The target is DNA polymerase III subunit beta from Sphingomonadales, possibly a single domain of it.

Target sequence: MDTQTVISRLRKNKRQLRAAGLREISLFGSTATGKQSDTSDVDLAVRLDDVANLDLFRFAALTEKVRHLLGTPVDIVVEPARNPRIQEQINRDRLRVF

Starting nanobody, numbered sequentially along the chain: QVQLQESGGGLVQAGGSLTLSCAVSGLTFSTYSMGWFRQAPGKEREFVAAIISRDGSTYYTDSVKGRFTISRDNAKNTVFLQMNSLKPEDTAVYYCAADRSRNYYETSGRAEPEYWGQGTQVTVSS

A model of the two together, with the target as the first chain:
């Protein structure tokens, strides 16, 4: 899925995503740099309103909601990333959607 | 020793209903959030539904919302998935899962619960 299609779909659903607790969404990785293949997952970095109430199943439900909205596999990282190599990749490649 | 044992799977015609159960032993059930995942042949395991221990909130993947209902009975240490209006695309092995993890940004993009059941087959024929 091309970068502009991903951005458009996320922006179109901003209100729904904000209601689900997503404060900010950025692309990173191959989709952010335009180097994605047809089989690439879409890499997203997100900031949440309430990380203290996050658990594994709420995260799984959130991931599935975003996957459904985009119609393609996604990988979501909640910022700040604990793995500093991932956070560095996010910082380097970031394309902020909202 | 923790055990999650699913039951209630089987063959059902499209439009039909099934109730899955997952009996849990070896943990303090009331402190665990419970969920269901499913895996169709040739696909990755995907989230279906969850019920959160802290506040009882429920979550569903969009394709089952309105058709499936998750519930739990803490007195029986059991979680249920009521599946109504079944479709052939609901055909999968359904897995019960248990987790207390509160911190998610430690794993990139994947939900990995602490405990899994062995799975029960649901087959929906047309």
């Amino acid at each position: 899925m091309d970068t502009q299609t991903v951005i458009s779909r996320l922006r179109k659903n901003k209100r729904q995503l904000r209601a689900a607790g997503l404060r900010e969404i950025s692309l990173f990785g191959s989709t952010a740099t335009g180097k994605q293949s047809d089989t690439s997952d879409v890499d997203l970095a997100v900031r949440l309103d309430d990380v203290a109430n996050l658990d594994l199943f709420r995260f799984a439900a959130l991931t599935e909601k975003v996957r459904h909205l985009l119609g393609t596999p996604v990988d979501i990282v909640v910022e700040p990333a604990r793995n500093p190599r991932i956070q560095e990749q996010i910082n380097r490649d970031r394309l902020r959607v909202f | 020793q923790v055990q999650l044992q699913e039951s209630g799977g089987g063959l059902v015609q499209a439009g039909g209903s099934l109730t899955l159960s997952c009996a849990v032993s070896g943990l303090t059930f009331s402190t665990y959030s419970m969920g269901w995942f499913r895996q169709a042949p040739g696909k990755e395991r995907e989230f279906v539904a969850a019920i959160i221990s802290r506040d009882g909130s429920t979550y569903y993947t969009d394709s089952v919302k309105g058709r499936f209902t998750i519930s739990r009975d803490n007195a029986k240490n059991t979680v249920f998935l009521q599946m109504n209006s079944l479709k052939p695309e609901d055909t999968a092995v359904y897995y019960c899962a248990a987790d207390r993890s509160r911190n998610y940004y430690e794993t990139s993009g994947r939900a990995e619960p602490e405990y899994w059941g062995q799975g029960t087959q649901v087959t929906v024929s047309s």

All structures and effects on binding described here are computed predictions, and none has been tested by experiment.

## Variant 1: A50I

The CDR2 swap A50I scores below the starting design. The binder's A50 rests against F57, a helix residue of the target, whereas with isoleucine the complex cannot be placed reliably. A branched side chain may need more room than the aromatic ring leaves. The starting sequence remains the working design.

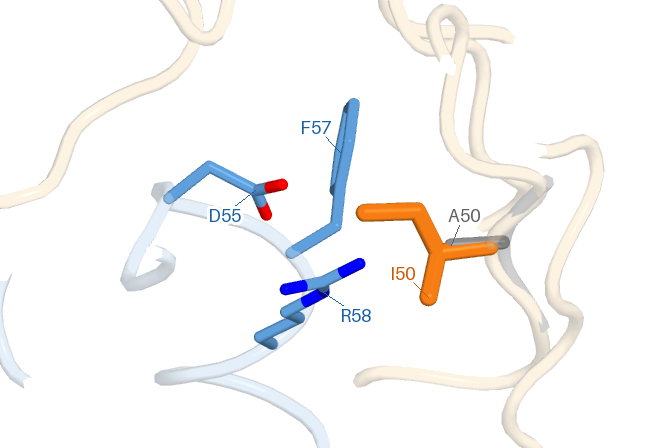
A50I overlaid on the earlier pose near target D55, F57 and R58, with the old side chain gray, the new one orange and target residues blue. In every panel, a dashed line is a polar contact in that particular model; the text follows the consensus of the predictions, so the two can differ.

## Variant 2: D99Y and R102S

Together, D99Y and R102S in CDR3 rank worse than the working design. D99 lies against target L56 and F57, while R102 only grazes target A52, L54 and D55. The variant's pose is uncertain, and neither swap can be singled out.

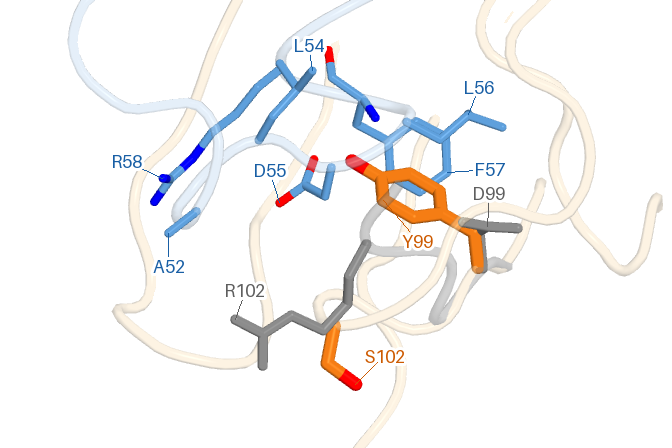
D99Y and R102S overlaid on the earlier pose near target L54, D55, L56 and F57.

## Variant 3: I52L and D99T

Pairing I52L in CDR2 with D99T is expected to hurt. Both original residues touch target F57, and no dependable pose emerges once they change. Leucine keeps isoleucine's hydrophobicity but branches differently, which could matter beside a ring, although its own effect is not separated here.

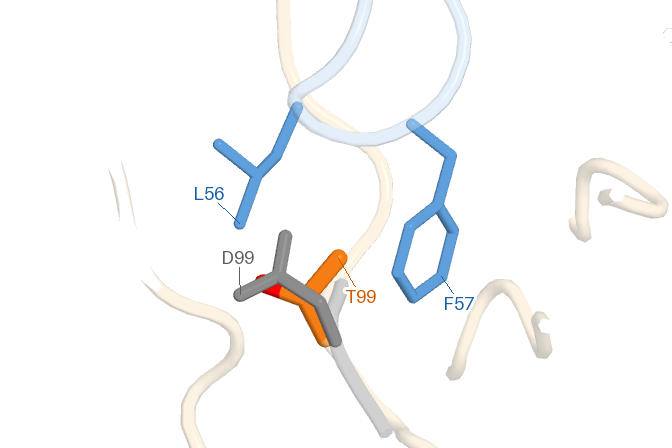
D99T beside target L56 and F57.

## Variant 4: D99T

On its own, D99T also scores below the working design, so it needs no help from I52L to do so. Threonine might seem a better neighbor than aspartate for the target's nonpolar L56 and F57, yet the pose is unreliable. The old contacts do not explain why.

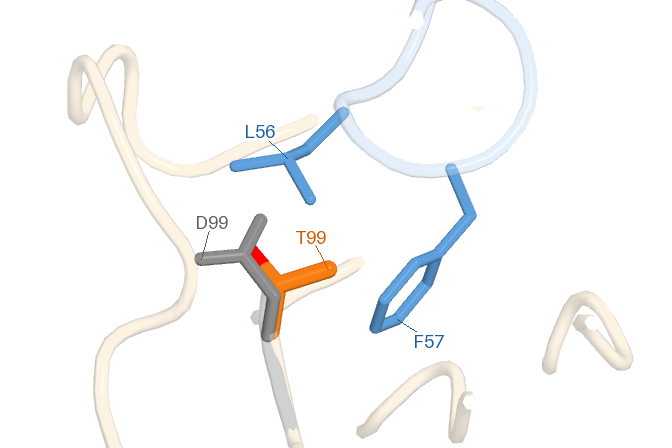
D99T overlaid on the earlier pose beside target L56 and F57.

## Variant 5: Y59N and R102G

The variant carrying Y59N in CDR2 and R102G in CDR3 ranks worse. Y59 hydrogen-bonds to target R58 and lies against both R58 and A61. Asparagine offers less nonpolar surface, and glycine may loosen CDR3, but with an unsettled pose and simultaneous swaps the cause stays open.

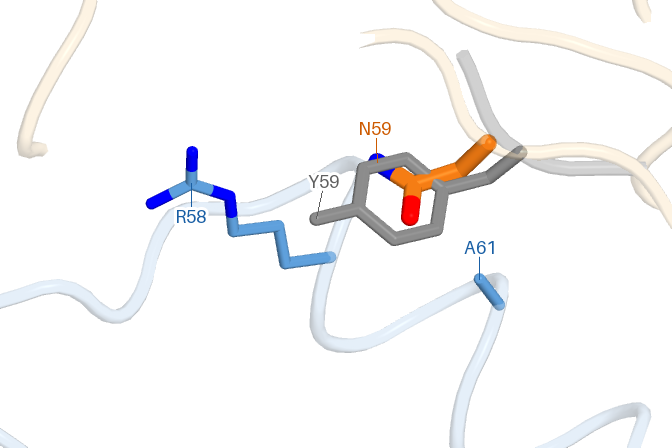
Y59N near target R58 and A61.

## Variant 6: R54L

R54L, in CDR2, is expected to hurt. The arginine only brushes target N53, and the leucine variant has no trustworthy pose. So light a contact does little to account for the result.

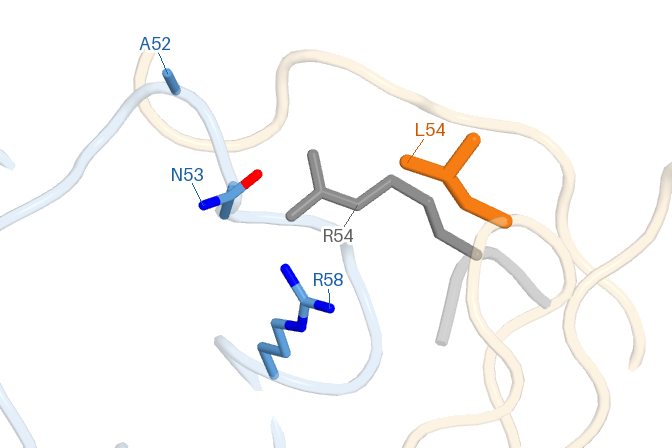
R54L near target A52, N53 and R58.

## Variant 7: S57W

With S57W in CDR2, the binder scores below the working design. The serine sits at the fringe of target R58. Tryptophan can stack against arginine, but no convincing arrangement appears here, perhaps because the large ring does not fit.

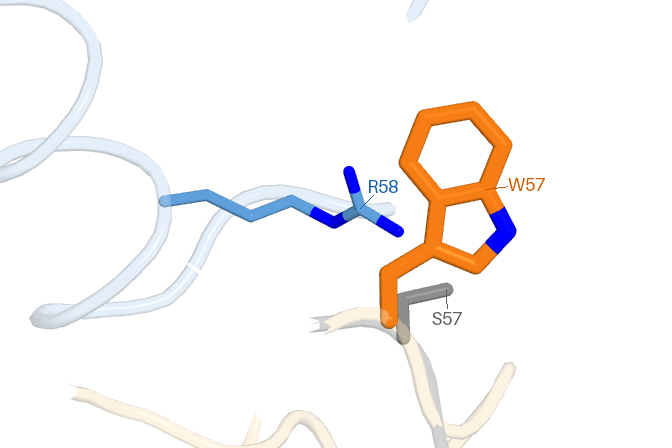
S57W beside target R58.

## Variant 8: Y104G and A111D

The CDR3 swaps Y104G and A111D together rank worse. Y104 covers target L54 and F59, and A111 touches target L56. One swap removes an aromatic ring and the other puts a charge by a leucine. Either could weaken hydrophobic packing, though the pose is too uncertain to tell.

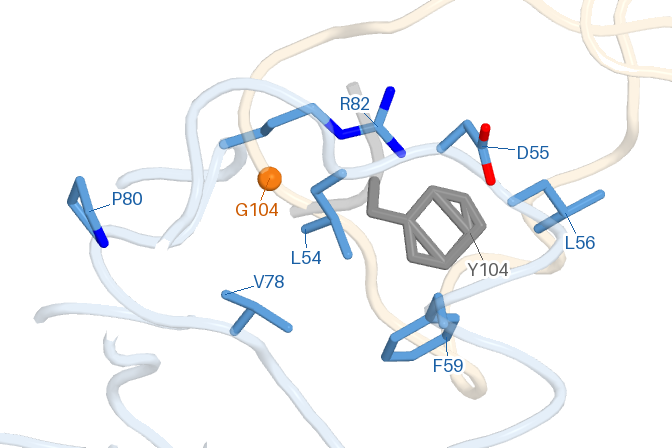
Y104G among target L54, L56, F59 and V78.

## Variant 9: E106R

Reversing a CDR3 charge with E106R is expected to hurt. The glutamate lies against R82 in a target loop, so an arginine here would plausibly be repelled. The variant yields no reliable pose to confirm this.

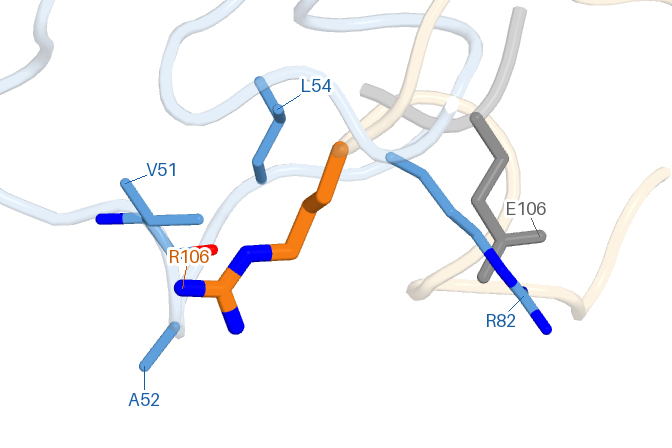
E106R overlaid on the earlier pose near target V51, A52, L54 and R82.

## Variant 10: A97F

A97F, at the base of CDR3, scores below the working design. The alanine's methyl group meets target F57, and with phenylalanine the binder's placement becomes doubtful. A second ring probably crowds the space that F57 occupies.

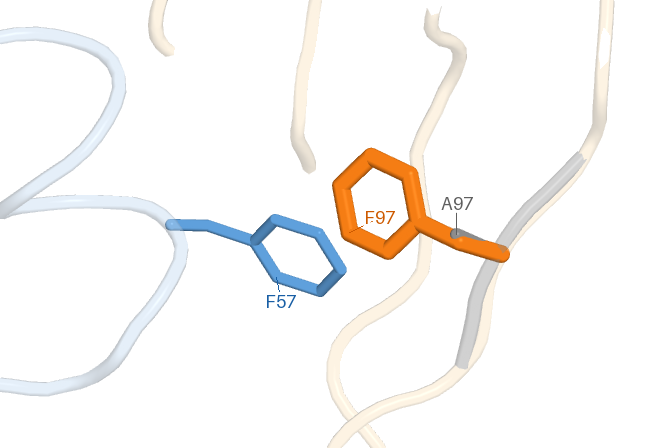
A97F beside target F57.

## Variant 11: Y59M

Y59M scores above the working design and takes its place. Methionine gives up the tyrosine's hydrogen bond to target R58 but keeps the packing on R58 and A61, and the binder's S57 now hydrogen-bonds to R58. A flexible, nonpolar chain seems to suit this face of the helix, with a neighbor supplying the polar contact.

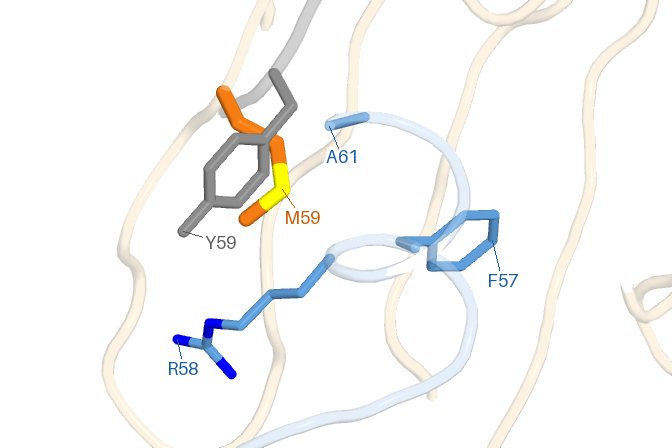
Y59M near target F57, R58 and A61.

## Variant 12: S33L

Added to the Y59M design, the CDR1 swap S33L ranks worse. Leucine keeps the serine's contact with target F57 and also reaches target D55, while the backbone of binder G109 gains a hydrogen bond to target D75. However, binder I52 leaves F57, and binder S57 loses its bond to R58. The extra bulk appears to displace CDR2, a cost that relief of the like-charge pairing between binder R54 and target R58 does not offset.

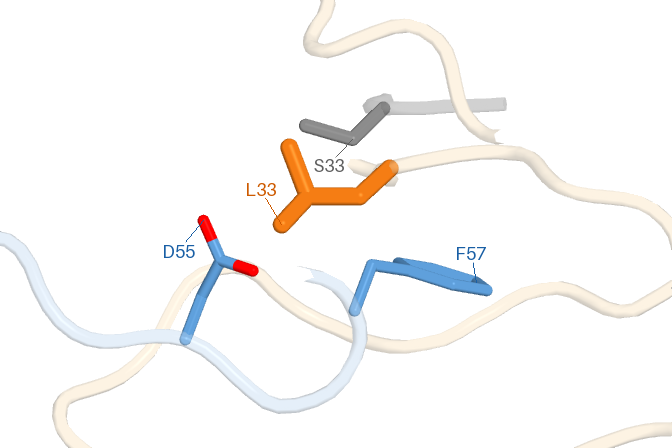
S33L beside target D55 and F57.

## Variant 13: S108G and P113M

S108G and P113M, both in CDR3, together score far above the working design and are carried forward with Y59M. Position 108 has no lasting target contact before or after. P113 touches target L56, whereas methionine spans both L56 and F57, and binder D99 withdraws from F57.

Elsewhere in CDR3, N103 gains hydrogen bonds to the target backbone at V51 and A52, and Y104 gains one at V78 in a strand. Methionine may fill the hydrophobic patch more fully, and replacing proline or introducing glycine may let the loop settle differently. The credit belongs to the pair, since neither swap is tried alone.

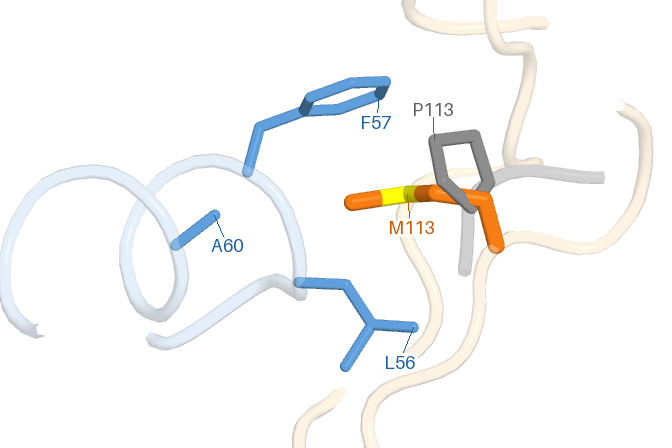
P113M near target L56, F57 and A60.

## Variant 14: M34E

M34E in CDR1 ranks about level with the working design and is not kept. Both residues make only glancing contact with target F57. This side chain usually points into the nanobody's core, so an unchanged ranking does not show that the fold would tolerate a charge there.

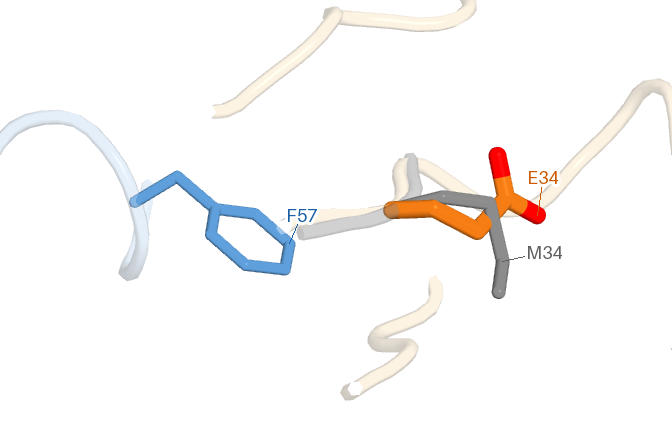
M34E near target F57.

## Variant 15: A50R

A50R scores far below the working design. Arginine still touches target F57 and adds a salt bridge to target D55. Around it the packing shifts: binder F47 moves from A60 onto F57, binder D99 returns to F57, and binder I52 loses that ring. As with A50I, the likely problem is size, and the salt bridge does not make up for it.

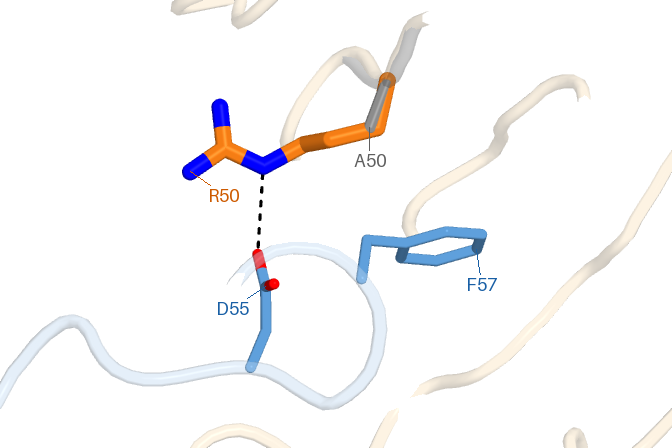
A50R beside target D55 and F57, with the old binder overlaid on the new pose.

## Variant 16: A97L

The swap A97L ranks far worse. Leucine reaches target L56 as well as F57, and binder F47, D99 and Y104 also pick up contacts. Yet binder S57 loses its hydrogen bond to R58, and binder N103 loses those to the V51 and A52 backbone. Taken with A97F, this suggests that bulk at 97 pushes the surrounding loops out of register.

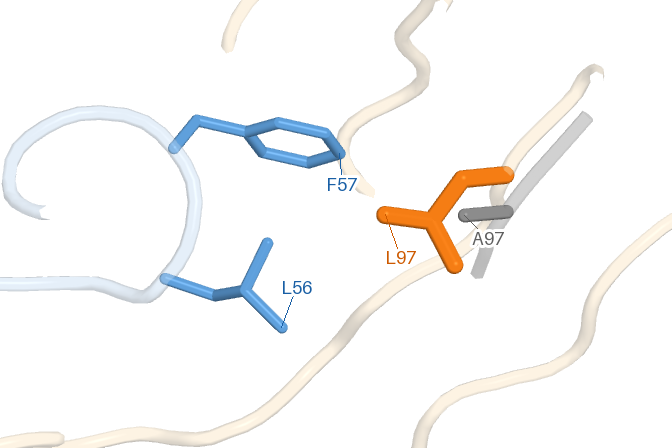
A97L beside target L56 and F57.

## Variant 17: R102K

R102K is expected to hurt, although it preserves the charge. In the working design, the backbone of R102 hydrogen-bonds to that of target L56. Lysine loses this bond and merely skims target L54 and D55, while binder A111 comes away from F59. Because the lost bond involves only backbone atoms, arginine may act indirectly by supporting the loop's shape.

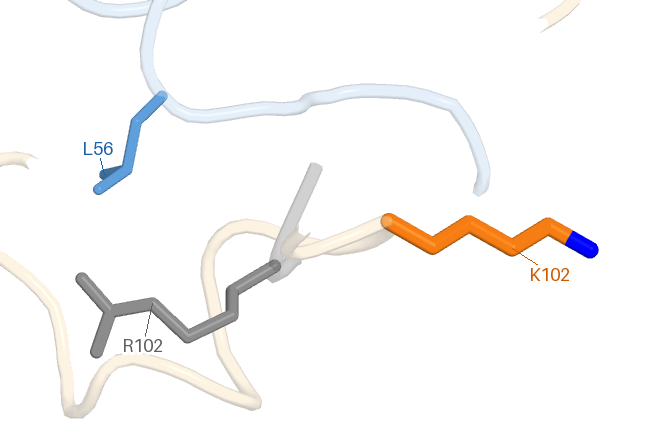
R102K near target L56.

## Variant 18: S33A and R54Y

Combining S33A in CDR1 with R54Y in CDR2 scores far below the working design. Locally both look reasonable: alanine stays on target F57, and tyrosine replaces a like-charge encounter with target R58 by a hydrogen bond. Farther away, binder Y104 loses its bond to the V78 backbone. These changes hardly explain so large a drop, and it cannot be assigned to either swap.

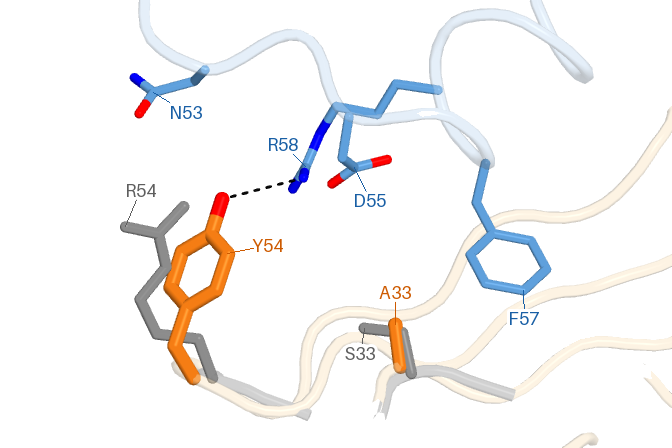
R54Y and S33A near target N53, D55, F57 and R58.

## Variant 19: M59Y and N103D

Restoring tyrosine with M59Y, alongside N103D in CDR3, ranks worse. Tyrosine regains its hydrogen bond to target R58 but lacks the contact that M59 now makes with F57. Binder S57 loses its bond to R58, and binder I52 leaves F57. Aspartate, unlike asparagine, has no side-chain amide to donate hydrogen bonds, and position 103 no longer holds the target backbone at V51 and A52. Both swaps may contribute.

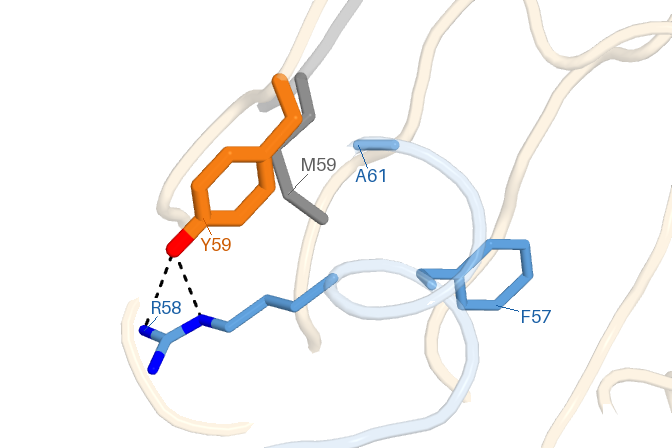
M59Y near target F57, R58 and A61.

## The final design

The best design is variant 13, carrying Y59M, S108G and P113M. It ranks far better than the start, and its interface is predicted with moderate confidence.

Final sequence: QVQLQESGGGLVQAGGSLTLSCAVSGLTFSTYSMGWFRQAPGKEREFVAAIISRDGSTMYTDSVKGRFTISRDNAKNTVFLQMNSLKPEDTAVYYCAADRSRNYYETGGRAEMEYWGQGTQVTVSS

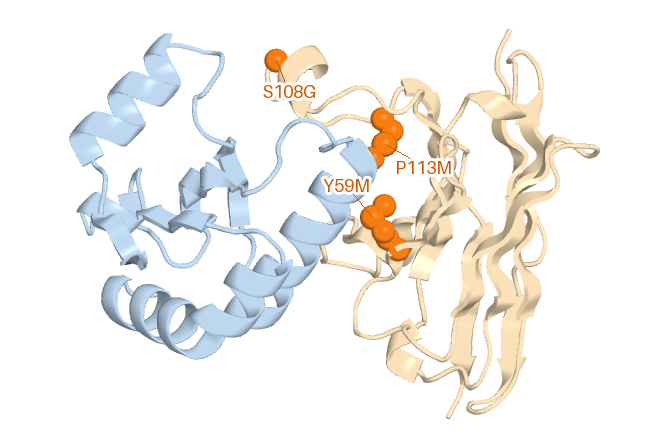
The whole final complex, with the target pale blue, the binder pale orange and side chains that differ from the start shown as orange spheres.

## What the predictions favor

The modeled interface centers on target L56 and F57. The binder surrounds F57 with small residues at 33, 50 and 97 and larger hydrophobic ones at F37, I52, M59 and M113, while framework F47 covers target A60 and A61. The predictions favor keeping the small positions small, since every enlargement tried there ranks worse, even when it adds contacts. Methionine is preferred to tyrosine at 59, beside a serine at 57 that bonds to target R58. M113 is favored in combination with G108.

CDR3 provides a second anchor, largely by recognizing the target's backbone. R102 bonds to L56, and N103 to V51 and A52. The aromatic Y104 and Y105 pack along target L54, F59, V51, V78 and R82 and bond to the backbone from V78 to P80. The predictions favor retaining these residues, along with D99 and the binder's R54, and avoiding a positive charge at 106 near target R82. Above all, they disfavor swaps that win a local salt bridge or extra packing at the expense of the fit around F57 or the hydrogen bonds of CDR3.